# Designing a nanobody against phosphoglycolate phosphatase

The target is phosphoglycolate phosphatase from Gammaproteobacteria: MICGTQPALVMFDLDGTLVDSVPDLARAVDLMLEGIGRAPAGEDKVRRWVGNGADMLVRRALAGGFEVDSDPLGGELFPIARELFLAAYAQANGRNSHIYPGVEALLEHYQAQGVPMAVVTNKPGSFTTELLDQLQLARYFPVVVAGDSLDQRKPHPAPLLHACSALGVEPDRALMIGDSKVDVEAARAAGCPVVCVSYGYNHGEAIQDAGADRVVDSLRELLPLNTQ

The starting nanobody, numbered sequentially along its chain: QVQLVESGGGLVQAGGSLRLSCAASGRTDGIIMMGWFRQAPGKERESVAAILLKSGLTHYADSVKGRFTISRDNSKNTVYLQMNSLKPEDTAVYYCAALALLLGRGLEFEKYWGQGTQVTVSS

The predicted pose of the binder on its target:
């Protein structure tokens, strides 16, 4: 797609690409921390921690940082913290989440062109389905690969390869659209072209350095110039 | 809107056992976790044990592991603390606590506390 023909499949990350969900995730993290008697993390830290699945987000919040390698209290507290987070996020999901500008225009374009689309996210499946339904996005995505759909998640290529297989598309014809180096690494490992948006969550690093084929400020930039 | 009533405290000799009960009443459907805290004279209140009502998952302070057991009876909205092999340093006022997820205008946890029950362990 980037320098050639239209993609045969377009795969999207959800959080930070299609939907700004960090306010809800941060509220759930901070409620979890309060429930175990700890200080809140705050939205800025949570933006840096998102992208590697709910369990990792909980572990980072317990550790108070991105690296989680030794937190003895975190190890014993993790099952309780996880349940508190999931209970809080089940109620928070969708309350202050919104679709980024330009997203719906691109989804309508590919739907009109008959290009199949998939969501490939590390977000747990129940929350993914609920968020897509609440924001009326589910109709665009015959395939959803969530964080608990497979044994492996991004940056492993398996979720992207699974979506390609499910829709009968070779990886080099399947475009990945994401917002982080996790998406770029997964796409490179799968053999897929990759575009990143600049407005998402990249663990506090500049997305321009992640190695995507292209970086855009809005998904509208992927529309043909003469579609008006 | 949640009321917590503890019972079962008292005086016991070292090495003995006590069983505390905490019954929740009122709007209990939002409670996700219950537990016990204790406060000895001149010390800060500290967590002792907690239980998630839905899953039954538990957590214990290191000082009580292997000696205390928290359990629940969801049909009675009651949690129990079985305290075995009691030591003089377990002497404290024991408080039941409940954490409820409030779904009103904002998403918040609300914490509820009981009045406390005295546990005294004599030598």
């Amino acid at each position: 797609m980037i320098c050639g023909t239209q993609p045969a499949l377009v795969m999207f990350d959800l959080d930070g690409t299609l939907v700004d969900s960090v306010p809800d995730l941060a509220r759930a993290v901070d409620l979890m921390l309060e429930g175990i008697g700890r200080a809140p993390a705050g939205e800025d830290k949570v933006r840096r921690w998102v992208g590697n699945g709910a369990d990792m987000l909980v572990r980072r919040a317990l550790a108070g940082g991105f690296e989680v390698d030794s937190d003895p209290l975190g190890g014993e507290l993790f099952p309780i913290a996880r349940e508190l987070f999931l209970a809080a996020y089940a109620q928070a999901n969708g309350r202050n989440s919104h679709i980024y500008p330009g997203v719906e225009a691109l989804l309508e374009h590919y739907q009109a062109q008959g290009v199949p689309m998939a969501v490939v996210t590390n977000k747990p499946g129940s929350f993914t389905t609920e968020l897509l339904d609440q924001l009326q996005l589910a109709r665009y995505f015959p395939v959803v690969v969530a964080g608990d759909s497979l044994d492996q998640r991004k940056p492993h290529p398996a979720p992207l390869l699974h979506a390609c297989s499910a829709l009968g598309v070779e990886p080099d014809r399947a475009l990945m659209i994401g917002d982080s180096k996790v998406d770029v690494e997964a796409a490179r490992a799968a053999g897929c072209p990759v575009v990143c948006v600049s407005y998402g969550y990249n663990h506090g690093e500049a997305i321009q350095d992640a190695g995507a084929d292209r970086v855009v400020d809005s998904l509208r930039e992927l529309l043909p110039l003469n579609t008006q | 809107q949640v009321q917590l009533v503890e019972s079962g405290g008292g005086l016991v000799q070292a090495g003995g056992s006590l069983r505390l009960s905490c019954a929740a009443s009122g709007r209990t459907d939002g409670i996700i976790m219950m537990g016990w805290f204790r406060q000895a004279p001149g010390k800060e209140r500290e967590s002792v044990a907690a239980i998630l009502l839905k899953s039954g998952l538990t957590h214990y302070a290191d000082s009580v592991k292997g000696r205390f057991t928290i359990s629940r009876d969801n049909s009675k909205n009651t949690v129990y603390l079985q305290m075995n092999s009691l030591k003089p340093e377990d002497t404290a006022v024991y408080y039941c606590a409940a954490l409820a997820l409030l779904l009103g205008r904002g998403l918040e946890f609300e914490k509820y506390w009981g009045q406390g029950t005295q546990v005294t362990v004599s030598s």

All structures and effects on binding described here come from computation rather than experiment.

## CDR1 and CDR2

Q: What does M33E, in the nanobody's CDR1, do to the starting design?

A: It underperforms in silico by a wide margin. Met33 only grazes the target's Gly35, Ile80 and Leu84, yet with glutamate the model finds no reliable binding arrangement. Methionine may fit this nonpolar spot in a way that a shorter, charged side chain cannot. The starting design remains the current lead.

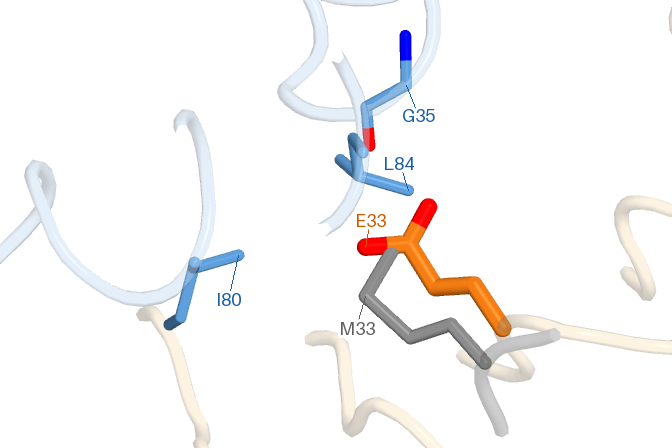
M33E beside target Gly35, Ile80 and Leu84, with the old side chain gray, the new one orange and target residues blue. These views use one predicted model apiece and draw its polar contacts as dashes; the text goes by what most predictions agree on, which may be fewer bonds.

Q: How does S55N, in CDR2, compare?

A: It runs about level in silico and is not kept. Ser55 hydrogen-bonds to the target's Glu83, which asparagine merely brushes, and the binder's His59 also stops packing against target Glu76. Neither lost contact appears essential.

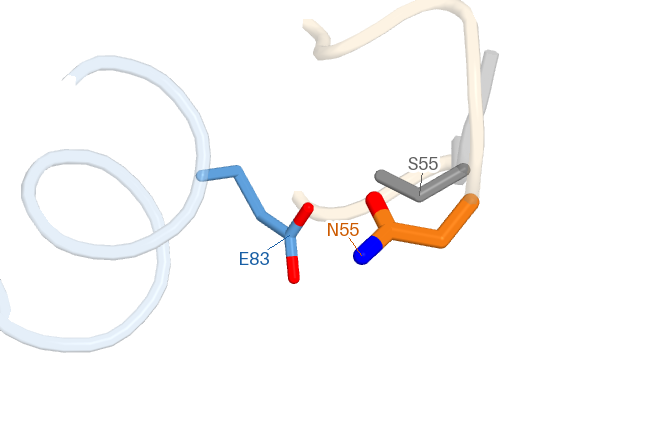
S55N beside target Glu83.

Q: What happens with M33L in CDR1?

A: This mutant underperforms the current lead in silico. Methionine's light contacts with target Gly35, Ile80 and Leu84 give way to an uncertain docking. Since leucine is also hydrophobic, the position may depend on methionine's flexible, unbranched shape.

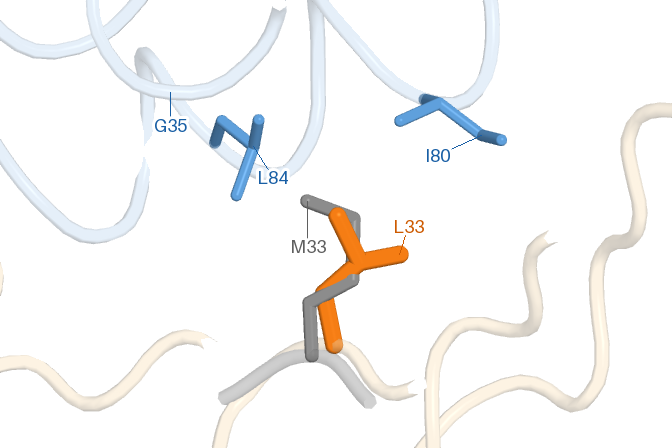
M33L near target Gly35, Ile80 and Leu84.

## CDR3 and the CDR2 contact with target Ile80

Q: What comes of L107I in CDR3?

A: It outperforms the starting design in silico and becomes the current lead. Like leucine, Ile107 makes a backbone hydrogen bond to the target's Arg27 and packs against its Leu31, Gln91 and Ala92. It also reaches target Arg95. Branching closer to the backbone probably improves the fit without adding bulk.

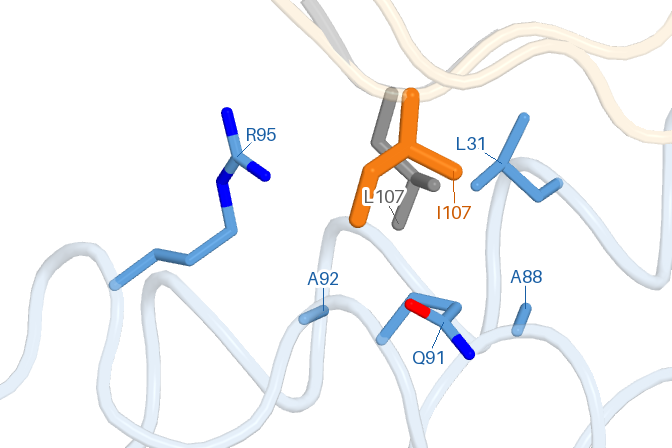
L107I among target Leu31, Ala88, Gln91, Ala92 and Arg95.

Q: With Ile107 in place, how does L52R in CDR2 fare?

A: In silico, it underperforms heavily. Leu52 rests against the target's Ile80 and Glu83, whereas the arginine mutant cannot be placed with confidence. A nearby glutamate might seem to invite a positive charge, but this site probably needs compact, nonpolar packing.

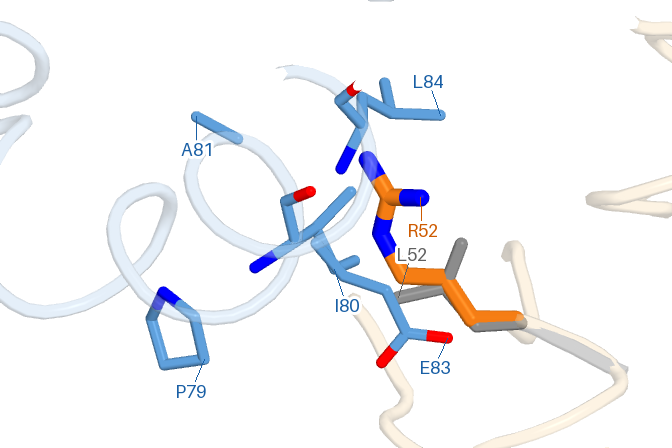
L52R laid onto the earlier design's pose, near target Ile80, Glu83 and Leu84.

Q: What about L99F+F109I, both in CDR3?

A: The pair greatly underperforms the current lead in silico. Before the changes, Leu99 sits against target Gly35 and Phe109 covers target Leu31 and Gly35; afterwards, no dependable complex emerges. Moving the aromatic ring may spoil a close fit to this helix, though this mutant cannot show which change is responsible.

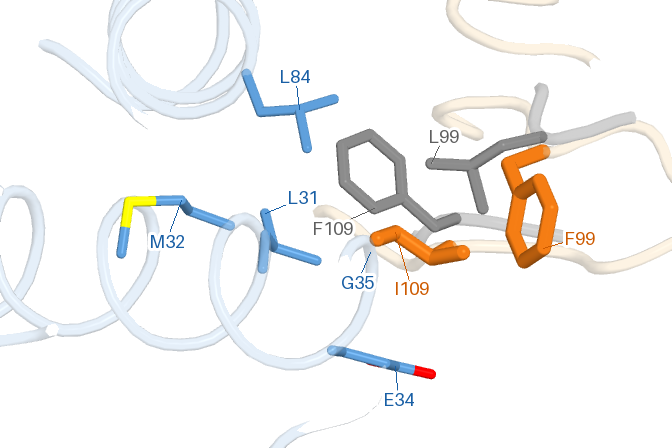
L99F+F109I facing target Leu31, Glu34, Gly35 and Leu84.

Q: How does L52Y+F109K, spanning CDR2 and CDR3, turn out?

A: It underperforms severely in silico. The changes alter Leu52, which packs on target Ile80 and Glu83, and Phe109, which packs on target Leu31 and Gly35, and the docking becomes unreliable. Either extra bulk at 52 or a charge against a nonpolar surface at 109 could be the cause.

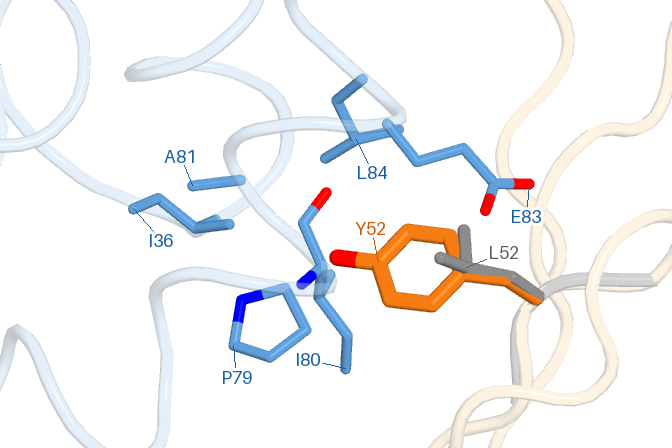
L52Y laid onto the earlier design's pose, near target Ile36, Ile80 and Glu83.

Q: And L52Y alone?

A: It too underperforms by a large margin in silico. Where leucine meets target Ile80 and Glu83, tyrosine leaves no trustworthy arrangement, perhaps because its ring is too big. This change could account for the previous result by itself, so the effect of F109K remains unknown.

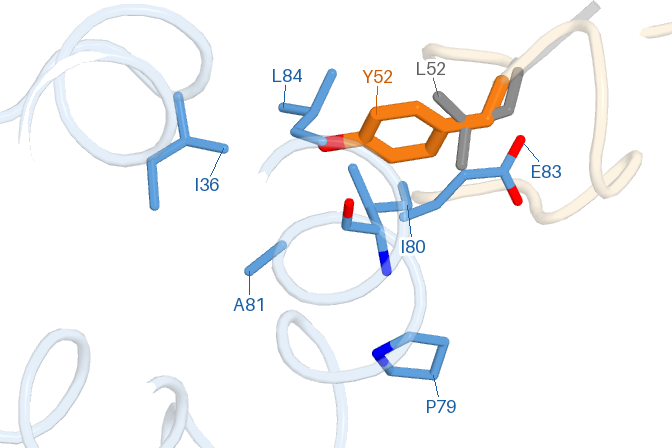
L52Y alone, laid onto the earlier design's pose beside target Pro79, Ile80, Glu83 and Leu84.

## The nonpolar surface around target Gly35, Ile80 and Leu84

Q: What is the effect of I32T+L99V, in CDR1 and CDR3?

A: The mutant underperforms sharply in silico. In the current lead, Ile32 packs against target Leu84 and Leu99 against target Gly35, but the mutant has no convincing placement. Threonine is more polar and valine is shorter, so both may thin the hydrophobic contact; their effects cannot be separated.

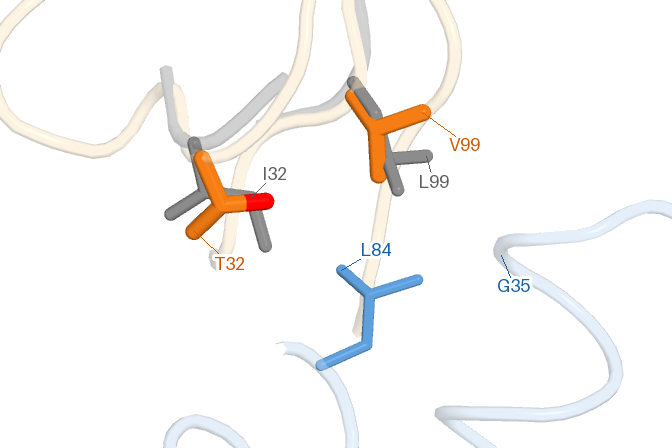
I32T+L99V near target Gly35 and Leu84.

Q: Where does L52E, in CDR2, stand?

A: Far behind: it underperforms the current lead in silico. Leucine's packing on target Ile80 and Glu83 gives way to an unresolved binding mode. Glutamate may be repelled by Glu83, but the arginine and tyrosine results suggest a broader need for a modestly sized aliphatic side chain.

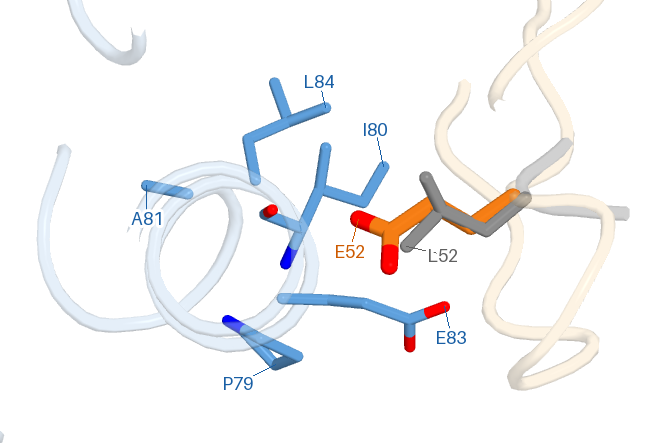
L52E laid onto the earlier design's pose, near target Ile80 and Glu83.

Q: What does M33I+I107Y, in CDR1 and CDR3, yield?

A: A design that underperforms drastically in silico. Met33 lightly touches target Gly35, Ile80 and Leu84, while Ile107 bonds to target Arg27 and nestles among Leu31, Gln91, Ala92 and Arg95. With both replaced, the model cannot settle on a complex. Isoleucine may share leucine's poor fit at 33, or tyrosine may crowd its site; neither is tested alone.

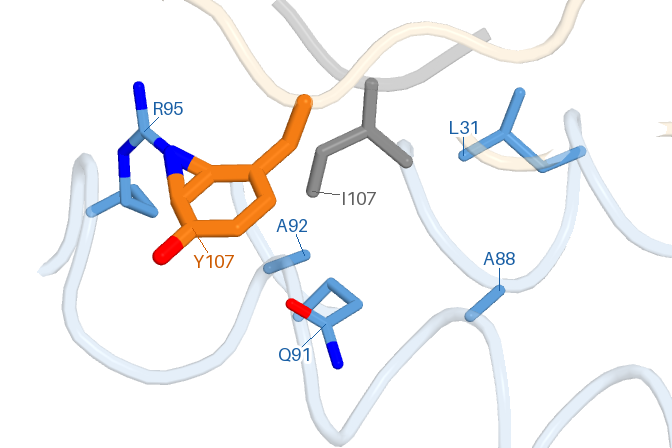
I107Y among target Leu31, Ala88, Gln91, Ala92 and Arg95.

Q: How does L99F do by itself?

A: It underperforms in silico, though less than L99F+F109I. Leu99 packs against target Gly35, whereas Phe99 holds no consistent target contact. The binder's Met33, Leu101 and Phe109 gain packing on target Gly35, Ala87 and Glu34, respectively, suggesting that the ring shifts the interface without improving it. The milder loss implies that F109I adds harm, at least alongside Phe99.

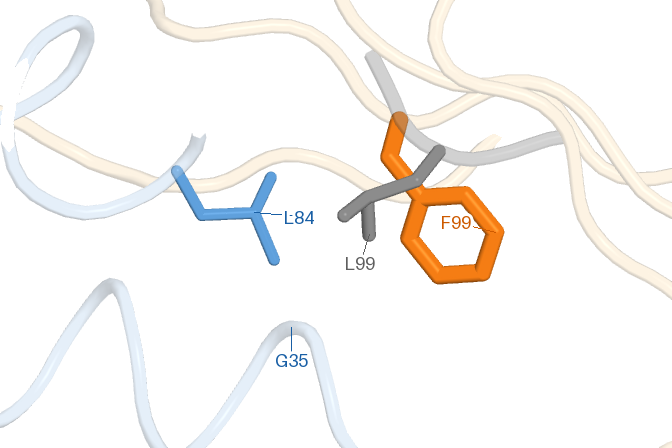
L99F near target Gly35 and Leu84.

## The edges near target Pro79 and Arg95

Q: What follows from L52I+G106D, in CDR2 and CDR3?

A: The pair outperforms the current lead in silico and takes its place. Ile52 keeps leucine's packing on target Ile80 and Glu83, and Asp106, like glycine, only skims target Arg95. The binder loses Ile32's contact with target Leu84 and Ser55's hydrogen bond to target Glu83. These contacts do not explain the gain, and neither change can be credited alone.

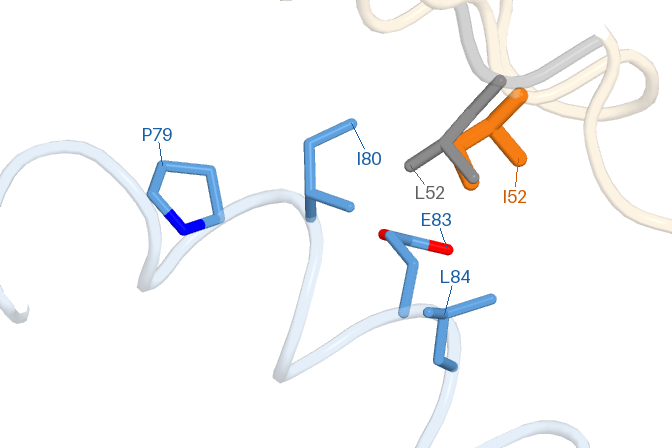
L52I beside target Pro79, Ile80, Glu83 and Leu84.

Q: On that background, what does L57I in CDR2 do?

A: It outperforms in silico and becomes the current lead. Leu57 packs against target Pro79 and Glu83; isoleucine keeps both and adds Ile80. Elsewhere, the binder's Ile32 regains target Leu84, while its Phe109 loses target Gly35. The different branching plausibly seats CDR2 more snugly on the helix.

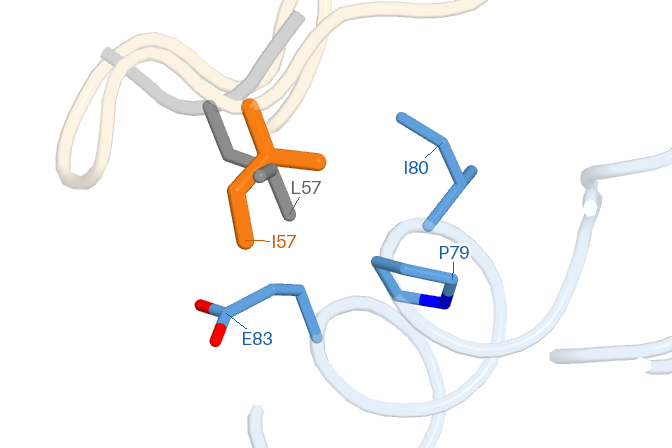
L57I against target Pro79, Ile80 and Glu83.

## The whole interface

The best design carries L52I+L57I+G106D+L107I. It far outperforms the start in silico, and its interface is predicted with confidence.

Its sequence: QVQLVESGGGLVQAGGSLRLSCAASGRTDGIIMMGWFRQAPGKERESVAAIILKSGITHYADSVKGRFTISRDNSKNTVYLQMNSLKPEDTAVYYCAALALLLGRDIEFEKYWGQGTQVTVSS

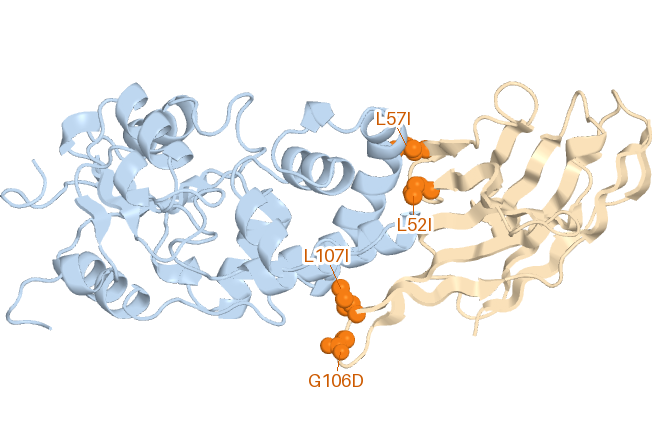
The final complex, with the target pale blue, the binder pale orange and side chains that differ from the start as orange spheres.

The predictions favor close, mostly hydrophobic packing against the target's helices. In CDR2, Ile52 and Ile57 cover target Ile80 and Glu83, with Ile57 also reaching Pro79 and His59 meeting Leu77 and Ile80. Target Leu84 gathers the binder's Ile32, Met33, Leu99 and Phe109, the last two also covering target Gly35 and Leu31, respectively.

In CDR3, Ile107 fits among target Leu31, Gln91, Ala92 and Arg95, while Leu101 and Leu103 rest on Gln91. Backbone hydrogen bonds link Ile107 to target Arg27, and Gly104 and Arg105 to target Arg95. Framework Lys65 forms a salt bridge with target Glu76, although the binder's Asp62 places a like charge nearby. Ser55's hydrogen bond appears dispensable.

For predicted binding, the favored choices are isoleucine at 57 and 107, a compact aliphatic residue at 52, methionine at 33 and leucine at 99. Keeping Ile32 and Phe109 is prudent, though both are changed only in pairs. The predictions argue against charge or an aromatic ring at 52, glutamate or leucine at 33, and phenylalanine at 99.